The target is a DUF1428 domain-containing protein from Marinovum sp.

Target sequence: MYIEGLVIPVKKDRLEDYRIWAERLAQVFLDHGATRVVESVGHGLEQGKLTSFPRAVMLEDDEVAVFSWMEFPDKETRDTGMTAAFEDPRMGNTDDMPMDGKRIIFGGFETLVDRS

Starting nanobody, numbered sequentially along the chain: QVQLVESGGGSVQAGGSLRLSCAASGYTDSIFAVAWFRQAPGKGDERVAVILTGYRSTNYADSVKGRFTISQDNAKNTVYLQMNSLKPEDTALYYCASTDRNYFSTKYDNWGQGTQVTVSS

The two are predicted to dock like this:
Amino acid sequence: MYIEGLVIPVKKDRLEDYRIWAERLAQVFLDHGATRVVESVGHGLEQGKLTSFPRAVMLEDDEVAVFSWMEFPDKETRDTGMTAAFEDPRMGNTDDMPMDGKRIIFGGFETLVDRS
Amino acid sequence: QVQLVESGGGSVQAGGSLRLSCAASGYTDSIFAVAWFRQAPGKGDERVAVILTGYRSTNYADSVKGRFTISQDNAKNTVYLQMNSLKPEDTALYYCASTDRNYFSTKYDNWGQGTQVTVSS
Repeated sequence: MYIEGLVIPVKKDRLEDYRIWAERLAQVFLDHGATRVVESVGHGLEQGKLTSFPRAVMLEDDEVAVFSWMEFPDKETRDTGMTAAFEDPRMGNTDDMPMDGKRIIFGGFETLVDRS
Repeated sequence: QVQLVESGGGSVQAGGSLRLSCAASGYTDSIFAVAWFRQAPGKGDERVAVILTGYRSTNYADSVKGRFTISQDNAKNTVYLQMNSLKPEDTALYYCASTDRNYFSTKYDNWGQGTQVTVSS
């Protein structure tokens, strides 16, 4: 299992817009090889002195941090799926985005431990 | 901003090869994807290859699949298009474009001026 992980700063007053947007994009990634998509809103996140979720995305006072991930069977499926999703018309354009994407952090993770 | 400069175009006989370069300068840390486009006389633009630079994942138009290869050299901030088994229908102005680091954006924000490729019979 391979994980694409994200932390996304979202304006508090745009969170419902984000939810609607995220539901559309989740289906795009599922159609292109993702096996699961989860979107989670931060709750009680500490600011931290050195590092923290809020600091990682320069979170502003009027924002929440969204912790999101997509599961793929393997890295190769993630790589081809991301390229295919990038080109999918359902991704929309920048006018549809409920946030400025430039502060998003993201990356791929190999599963180290998987217990249930 | 990001500036893109293409090079490596020219004239070649059918069956030949060329390697195009797309050199990026400026705020290159902002680049998420780089693509090669071509415009043949009397036709619209065609995206022939794309690379998501952080992922190093690629995709190709059916018309060039198996013949063209897009690659990157991060140390030189350069993306290449290796074109093999060239055909007269590959004759076009080739230009590169990049997206800024905006994970969900599919809009190309930066465009090069292009380099001409001419393939003779």

Every structure and binding outcome here is a computed prediction, and nothing has been measured.

## Variant 1

Phe32Leu, in CDR1, is computed to be unfavorable, and the starting design remains the parent sequence. The binder's Phe32 lies against the target's Phe86 and Phe106. With leucine, the complex cannot be modelled reliably, which suggests that a smaller aliphatic side chain substitutes poorly for a ring among these aromatics.

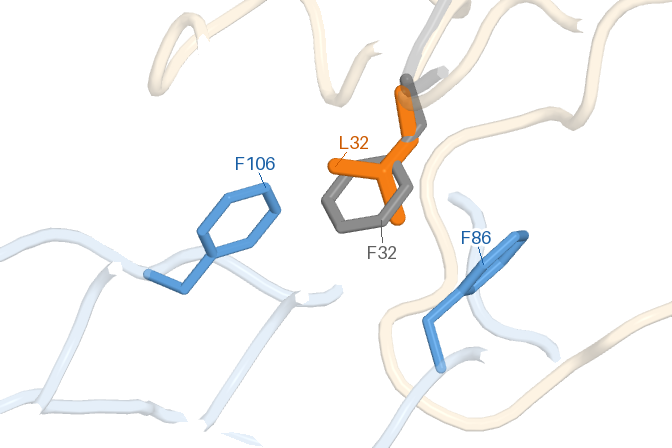
Phe32Leu near target Phe86 and Phe106, with the old side chain gray, the new one orange and target residues blue. Here and below, any dashes link polar atoms that lie close in one sampled model; the text counts only contacts that most of the models share.

## Variant 2

Gly54Tyr, in CDR2, is superior by the score and enters the parent sequence. Glycine makes no lasting contact, whereas tyrosine reaches the target's strand residues Phe106 and Gly107. The binder's Tyr108 also gains contact with target Phe86. The new ring probably helps by covering surface that glycine leaves bare.

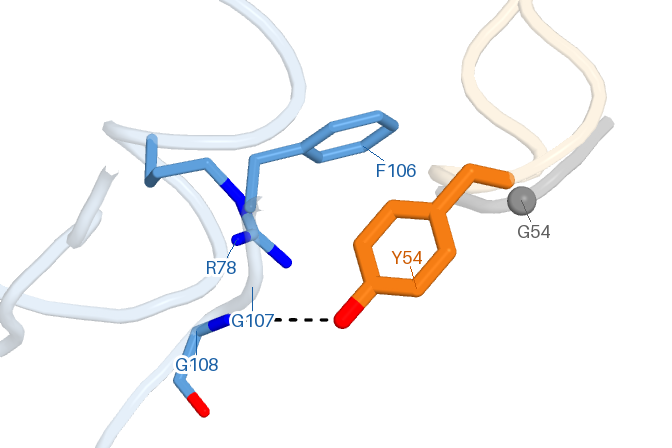
Gly54Tyr with target Arg78, Phe106, Gly107 and Gly108.

## Variant 3

Ser57Thr, in CDR2, is computed to be neutral and is not kept. Both side chains touch target Asp79 and hydrogen-bond to target Thr83. Threonine adds packing against Thr83 but lacks serine's hydrogen bond to the Asp79 backbone, and a few neighboring contacts disappear. The gains and losses seem to cancel.

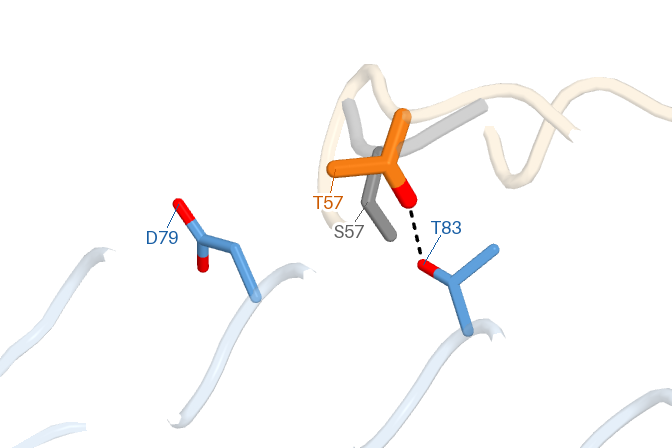
Ser57Thr with target Asp79 and Thr83.

## Variant 4

The CDR3 replacement Asn102Asp is computed to be favorable and joins the parent sequence. Asparagine rests against target Met97 and Gly101. Aspartate leaves Met97, hydrogen-bonds to the Gly101 backbone and touches target Lys102. A negative charge plausibly suits the nearby lysine, although no salt bridge appears.

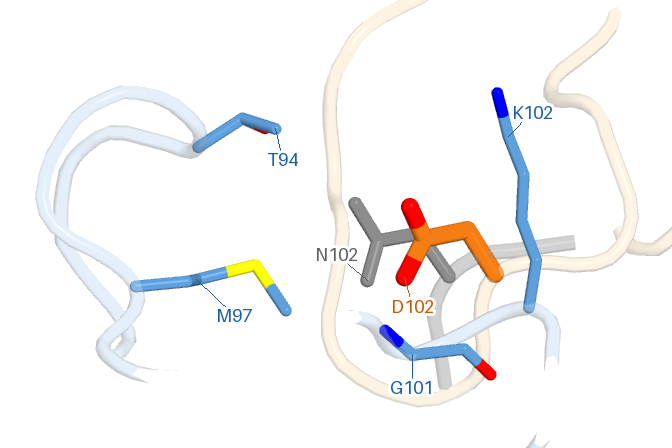
Asn102Asp with target Met97, Gly101 and Lys102.

## Variant 5

Val50Leu, in CDR2, gives a variant that is superior by the score and becomes the parent sequence. Both residues contact Phe86 and Glu87 on a target helix, while the binder's Phe104 loses target Ile8 and its Lys107 loses target Thr94. These contacts do not explain the gain.

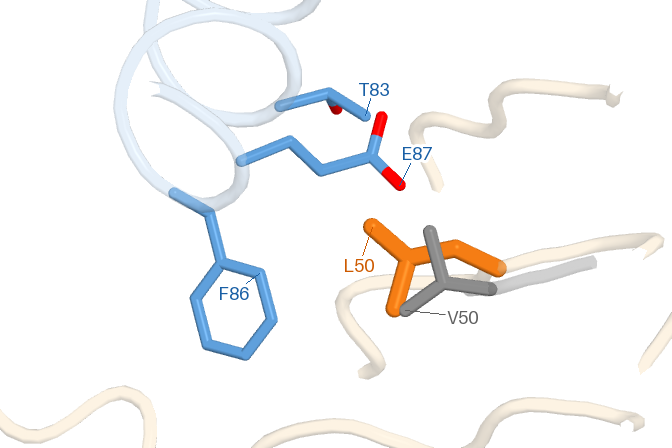
Val50Leu with target Thr83, Phe86 and Glu87.

## Variant 6

Together, Tyr55Phe in CDR2 and Asp102Arg, Tyr103Phe and Phe104Val in CDR3 are computed to be strongly unfavorable, so the parent sequence stands. No reliable binding mode emerges. The replacements remove the hydroxyls that bond to target Glu4, put a positive charge near target Lys102, and shrink the side chain filling a hydrophobic pocket around target Trp21, Leu25 and Phe29. Any of these could contribute.

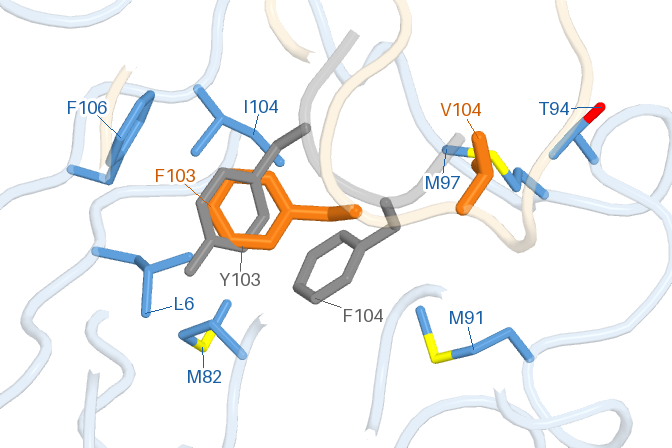
Tyr103Phe and Phe104Val overlaid on the earlier design's pose, with target Leu6, Met82, Met91, Ile104 and Phe106.

## Variant 7

Leu50Phe with Tyr55Phe, both in CDR2, is far inferior by the score and is dropped. Residue 50 trades target Phe86 for Thr83. The binder's Phe55 keeps target Arg78 and Met82 but cannot hydrogen-bond to Glu4, a role its Tyr54 takes over. Binder residues 33, 52 and 57 also lose contacts. The bulkier residue 50 may disturb the fit, but the two effects cannot be separated.

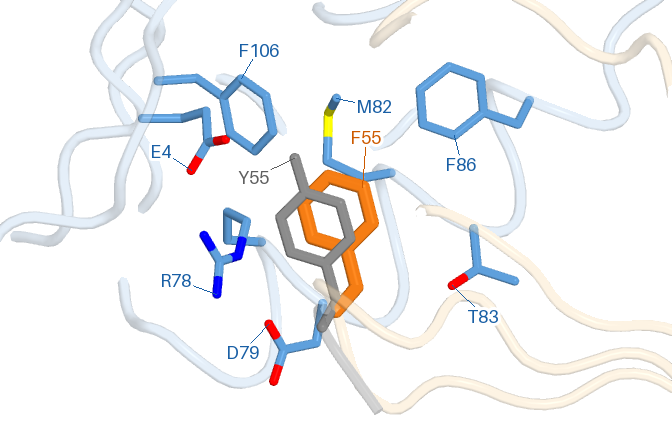
Tyr55Phe with target Glu4, Arg78 and Met82.

## Variant 8

Leu50Val, Thr53Leu and Ser57Thr in CDR2, with Thr99Ile in CDR3, are computed to be favorable, and all enter the parent sequence. The restored Val50 only grazes the target, and residue 53 stays out of steady contact. Thr57 still bonds to target Thr83, and Ile99 still meets target Phe86.

Meanwhile, the binder's Tyr54 takes over the hydrogen bond to target Glu4 from Tyr55 and also bonds to the backbone of target Gly108. This rearrangement may underlie the gain, though no single replacement can be credited.

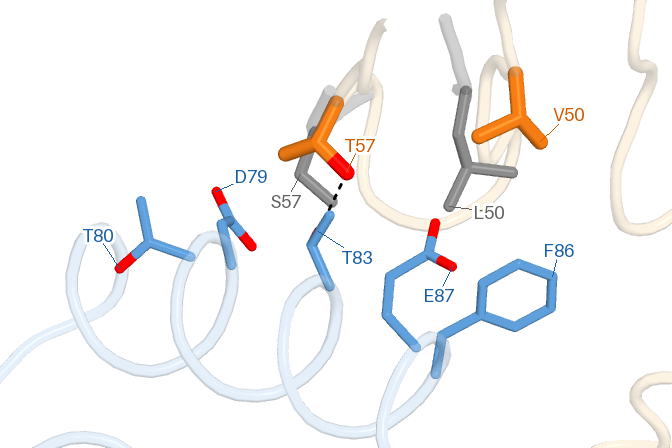
Ser57Thr and Leu50Val with target Asp79, Thr83, Phe86 and Glu87.

## Variant 9

By the score, Tyr54Asn with Arg101Asn is far inferior, and neither is kept. Asn54 loses the bonds to target Glu4 and Gly108 and only brushes target Phe106. In CDR3, Asn101 leaves Phe106 for target Lys102, whose salt bridge with the binder's Asp100 disappears. Both shorter side chains withdraw from the same aromatic ring, a likely shared cost.

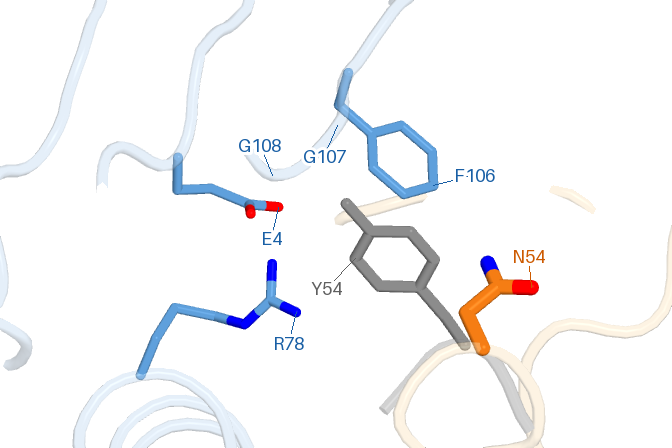
Tyr54Asn with target Glu4, Phe106 and Gly108.

## Variant 10

Ser30Asp in CDR1 and Tyr103Ile in CDR3 are superior by the score, and both join the parent sequence. Residue 30 makes no steady contact either way. Ile103 keeps target Glu4, Met82 and Phe106 but gives up Leu6, Met70, Ile104 and the hydrogen bond to Glu4.

Elsewhere, the binder's Phe104 trades target Met99 for Met91, and its Thr106 gains a hydrogen bond to target Thr94. The loop may settle better around a smaller residue 103, although a contribution from Asp30 cannot be excluded.

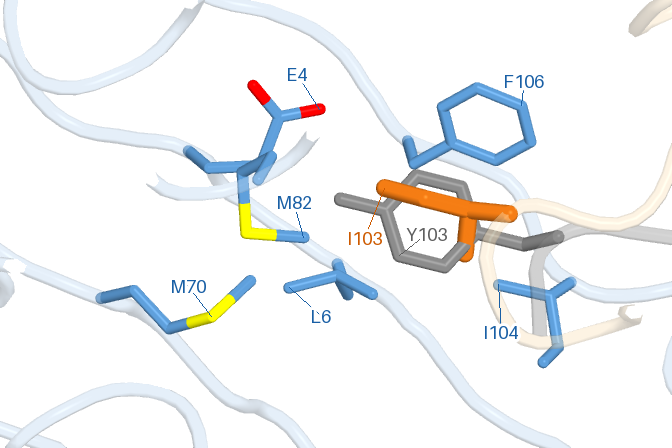
Tyr103Ile with target Glu4, Leu6, Met82 and Phe106.

## Variant 11

The pair Tyr54Ile and Asp100Lys is computed to be highly unfavorable and is discarded. The binder's Ile54 still touches target Phe106 but has no hydroxyl for Glu4 or Gly108. In CDR3, Lys100 loses aspartate's contact with target Lys102, perhaps through charge repulsion. The binder's Tyr55 regains its bond to Glu4, evidently without making up the loss.

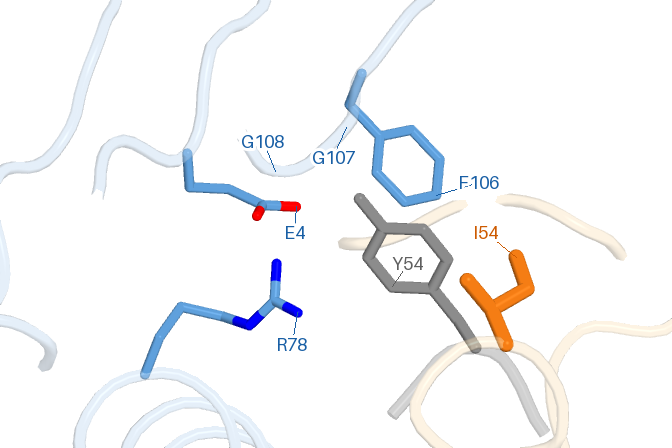
Tyr54Ile with target Glu4, Phe106 and Gly108.

## Variant 12

Combining Val50Ala and Leu52Thr in CDR2 with Phe104Gly and Tyr108Val in CDR3 is far inferior by the score, so the parent sequence stays. The variant has no dependable docked structure. Glycine would empty the hydrophobic pocket, and the other replacements shrink side chains near target Phe86. Lost nonpolar packing is a plausible cause, though the blame cannot be divided.

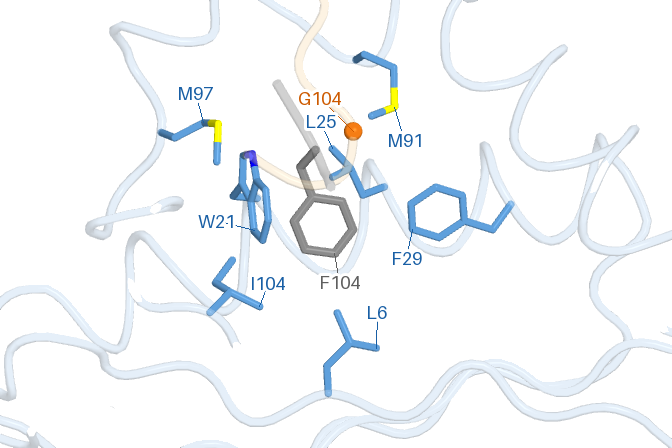
Phe104Gly overlaid on the earlier design's pose, with target Leu6, Trp21, Leu25 and Phe29.

## Variant 13

Tyr54Gly with Asp102Asn restores both starting residues, is computed to be unfavorable, and is not adopted. Gly54 loses all of tyrosine's contacts, while Asn102 keeps target Gly101 and regains Met97. The result agrees with the separate gains from tyrosine and aspartate in variants 2 and 4.

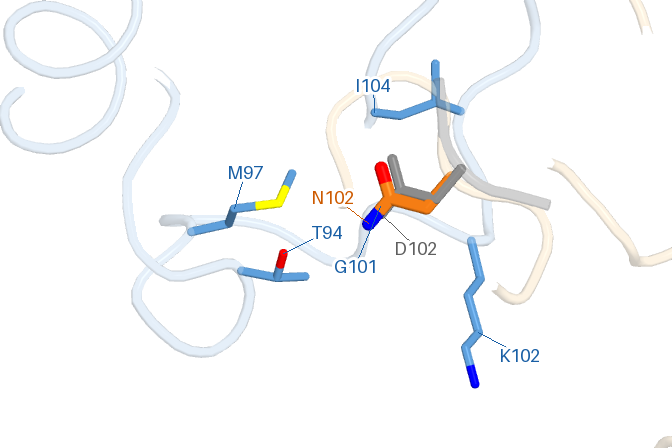
Asp102Asn with target Met97, Gly101 and Lys102.

## Variant 14

Thr106Trp, in CDR3, is far inferior by the score and is set aside. Threonine touches target Phe86 and hydrogen-bonds to target Thr94. Tryptophan contacts target Ala85, Phe86 and Met91 but loses the bonding to Thr94, as does the binder's neighboring Lys107. The large ring probably displaces the loop, costing more than its added packing returns.

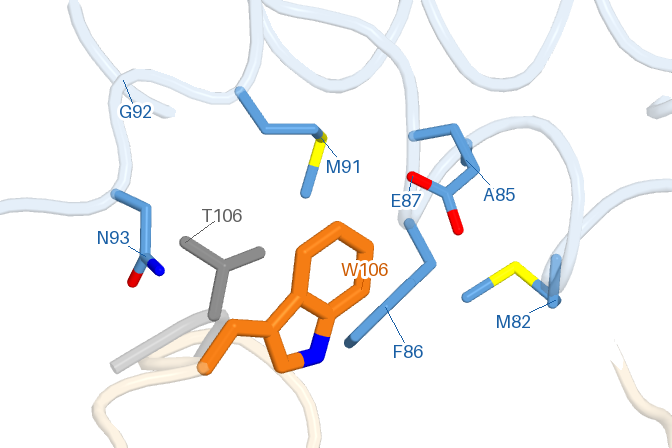
Thr106Trp with target Ala85, Phe86 and Met91.

## Variant 15

Phe104Ile is computed to be unfavorable, leaving the parent sequence unchanged. The binder's phenylalanine reaches target Leu6, Trp21, Leu25, Phe29, Met91, Met97 and Ile104, whereas isoleucine retains only Trp21 and Met97. The binder's Thr106 also loses its bonding to target Thr94. Hydrophobicity alone seems insufficient here, as the pocket appears to need the ring's size and shape.

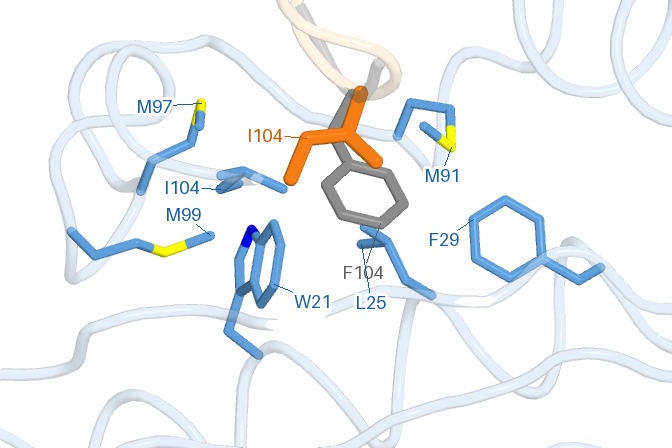
Phe104Ile with target Trp21, Leu25, Phe29, Met91 and Met97.

## Variant 16

Phe32Asp, Tyr54Arg, Phe104His and Ser105Thr together are far inferior by the score and are not kept. Asp32 retains only marginal contact with target Phe106. Arg54 forms a salt bridge with target Glu4 but sits close to the like-charged target Arg78. The more polar His104 stays in the pocket yet loses target Leu6, Met97 and Ile104. Thr105 gains a hydrogen bond to target Thr94. Poorer packing and repulsion probably outweigh the new polar bonds.

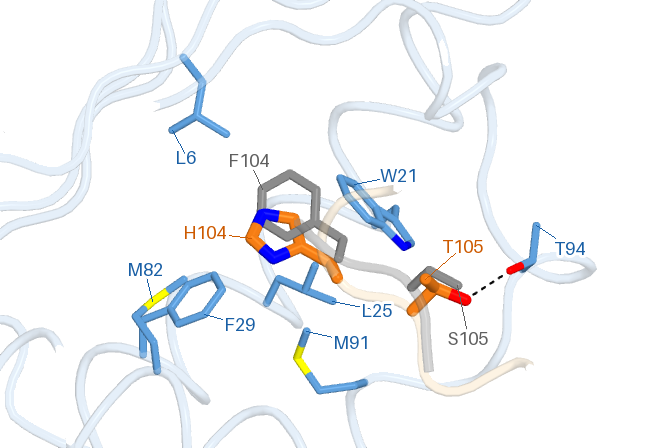
Phe104His and Ser105Thr with target Trp21, Leu25, Phe29 and Thr94.

## What the predictions favor

Variant 10 is the best design, with a confidently modelled interface, and is far superior to the start by the score. It carries Ser30Asp, Thr53Leu, Gly54Tyr, Ser57Thr, Thr99Ile, Asn102Asp and Tyr103Ile.

Final sequence: QVQLVESGGGSVQAGGSLRLSCAASGYTDDIFAVAWFRQAPGKGDERVAVILLYYRTTNYADSVKGRFTISQDNAKNTVYLQMNSLKPEDTALYYCASIDRDIFSTKYDNWGQGTQVTVSS

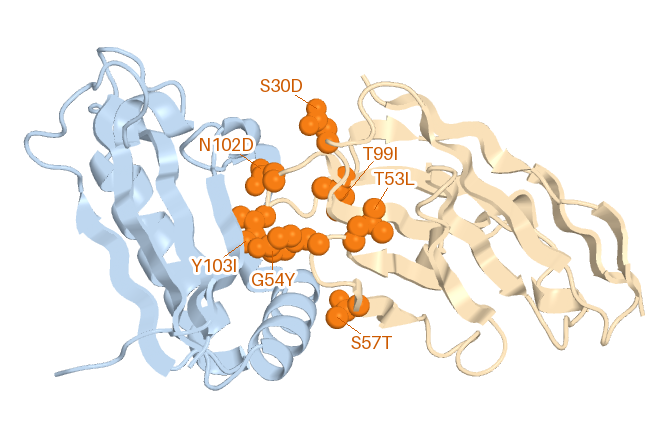
The final complex, with the target pale blue, the binder pale orange and side chains that differ from the start as orange spheres.

The predictions favor phenylalanine at binder position 104 to fill the pocket around target Trp21, Leu25 and Phe29, and another at 32 against target Phe106. At binder position 54, tyrosine combines packing against that same ring with hydrogen bonds to target Glu4 and Gly108. Binder position 103 accepts isoleucine.

Around this core, they favor aspartates at binder positions 100 and 102, near target Lys102, and a small polar residue at 106 to bond with target Thr94. Either serine or threonine suits binder position 57. The binder's Tyr55, Leu52 and Ile99 cover the helix running from target Arg78 to Phe86, while its Arg47 and Lys107 pair with target Glu87 and Asp95, though these roles are not tested singly.

The clearest things to avoid in the binder are smaller side chains at 32, 54 or 104 and a bulky ring at 106. Positive charges near target Arg78 or Lys102 also look unfavorable, but that evidence comes only from combined replacements.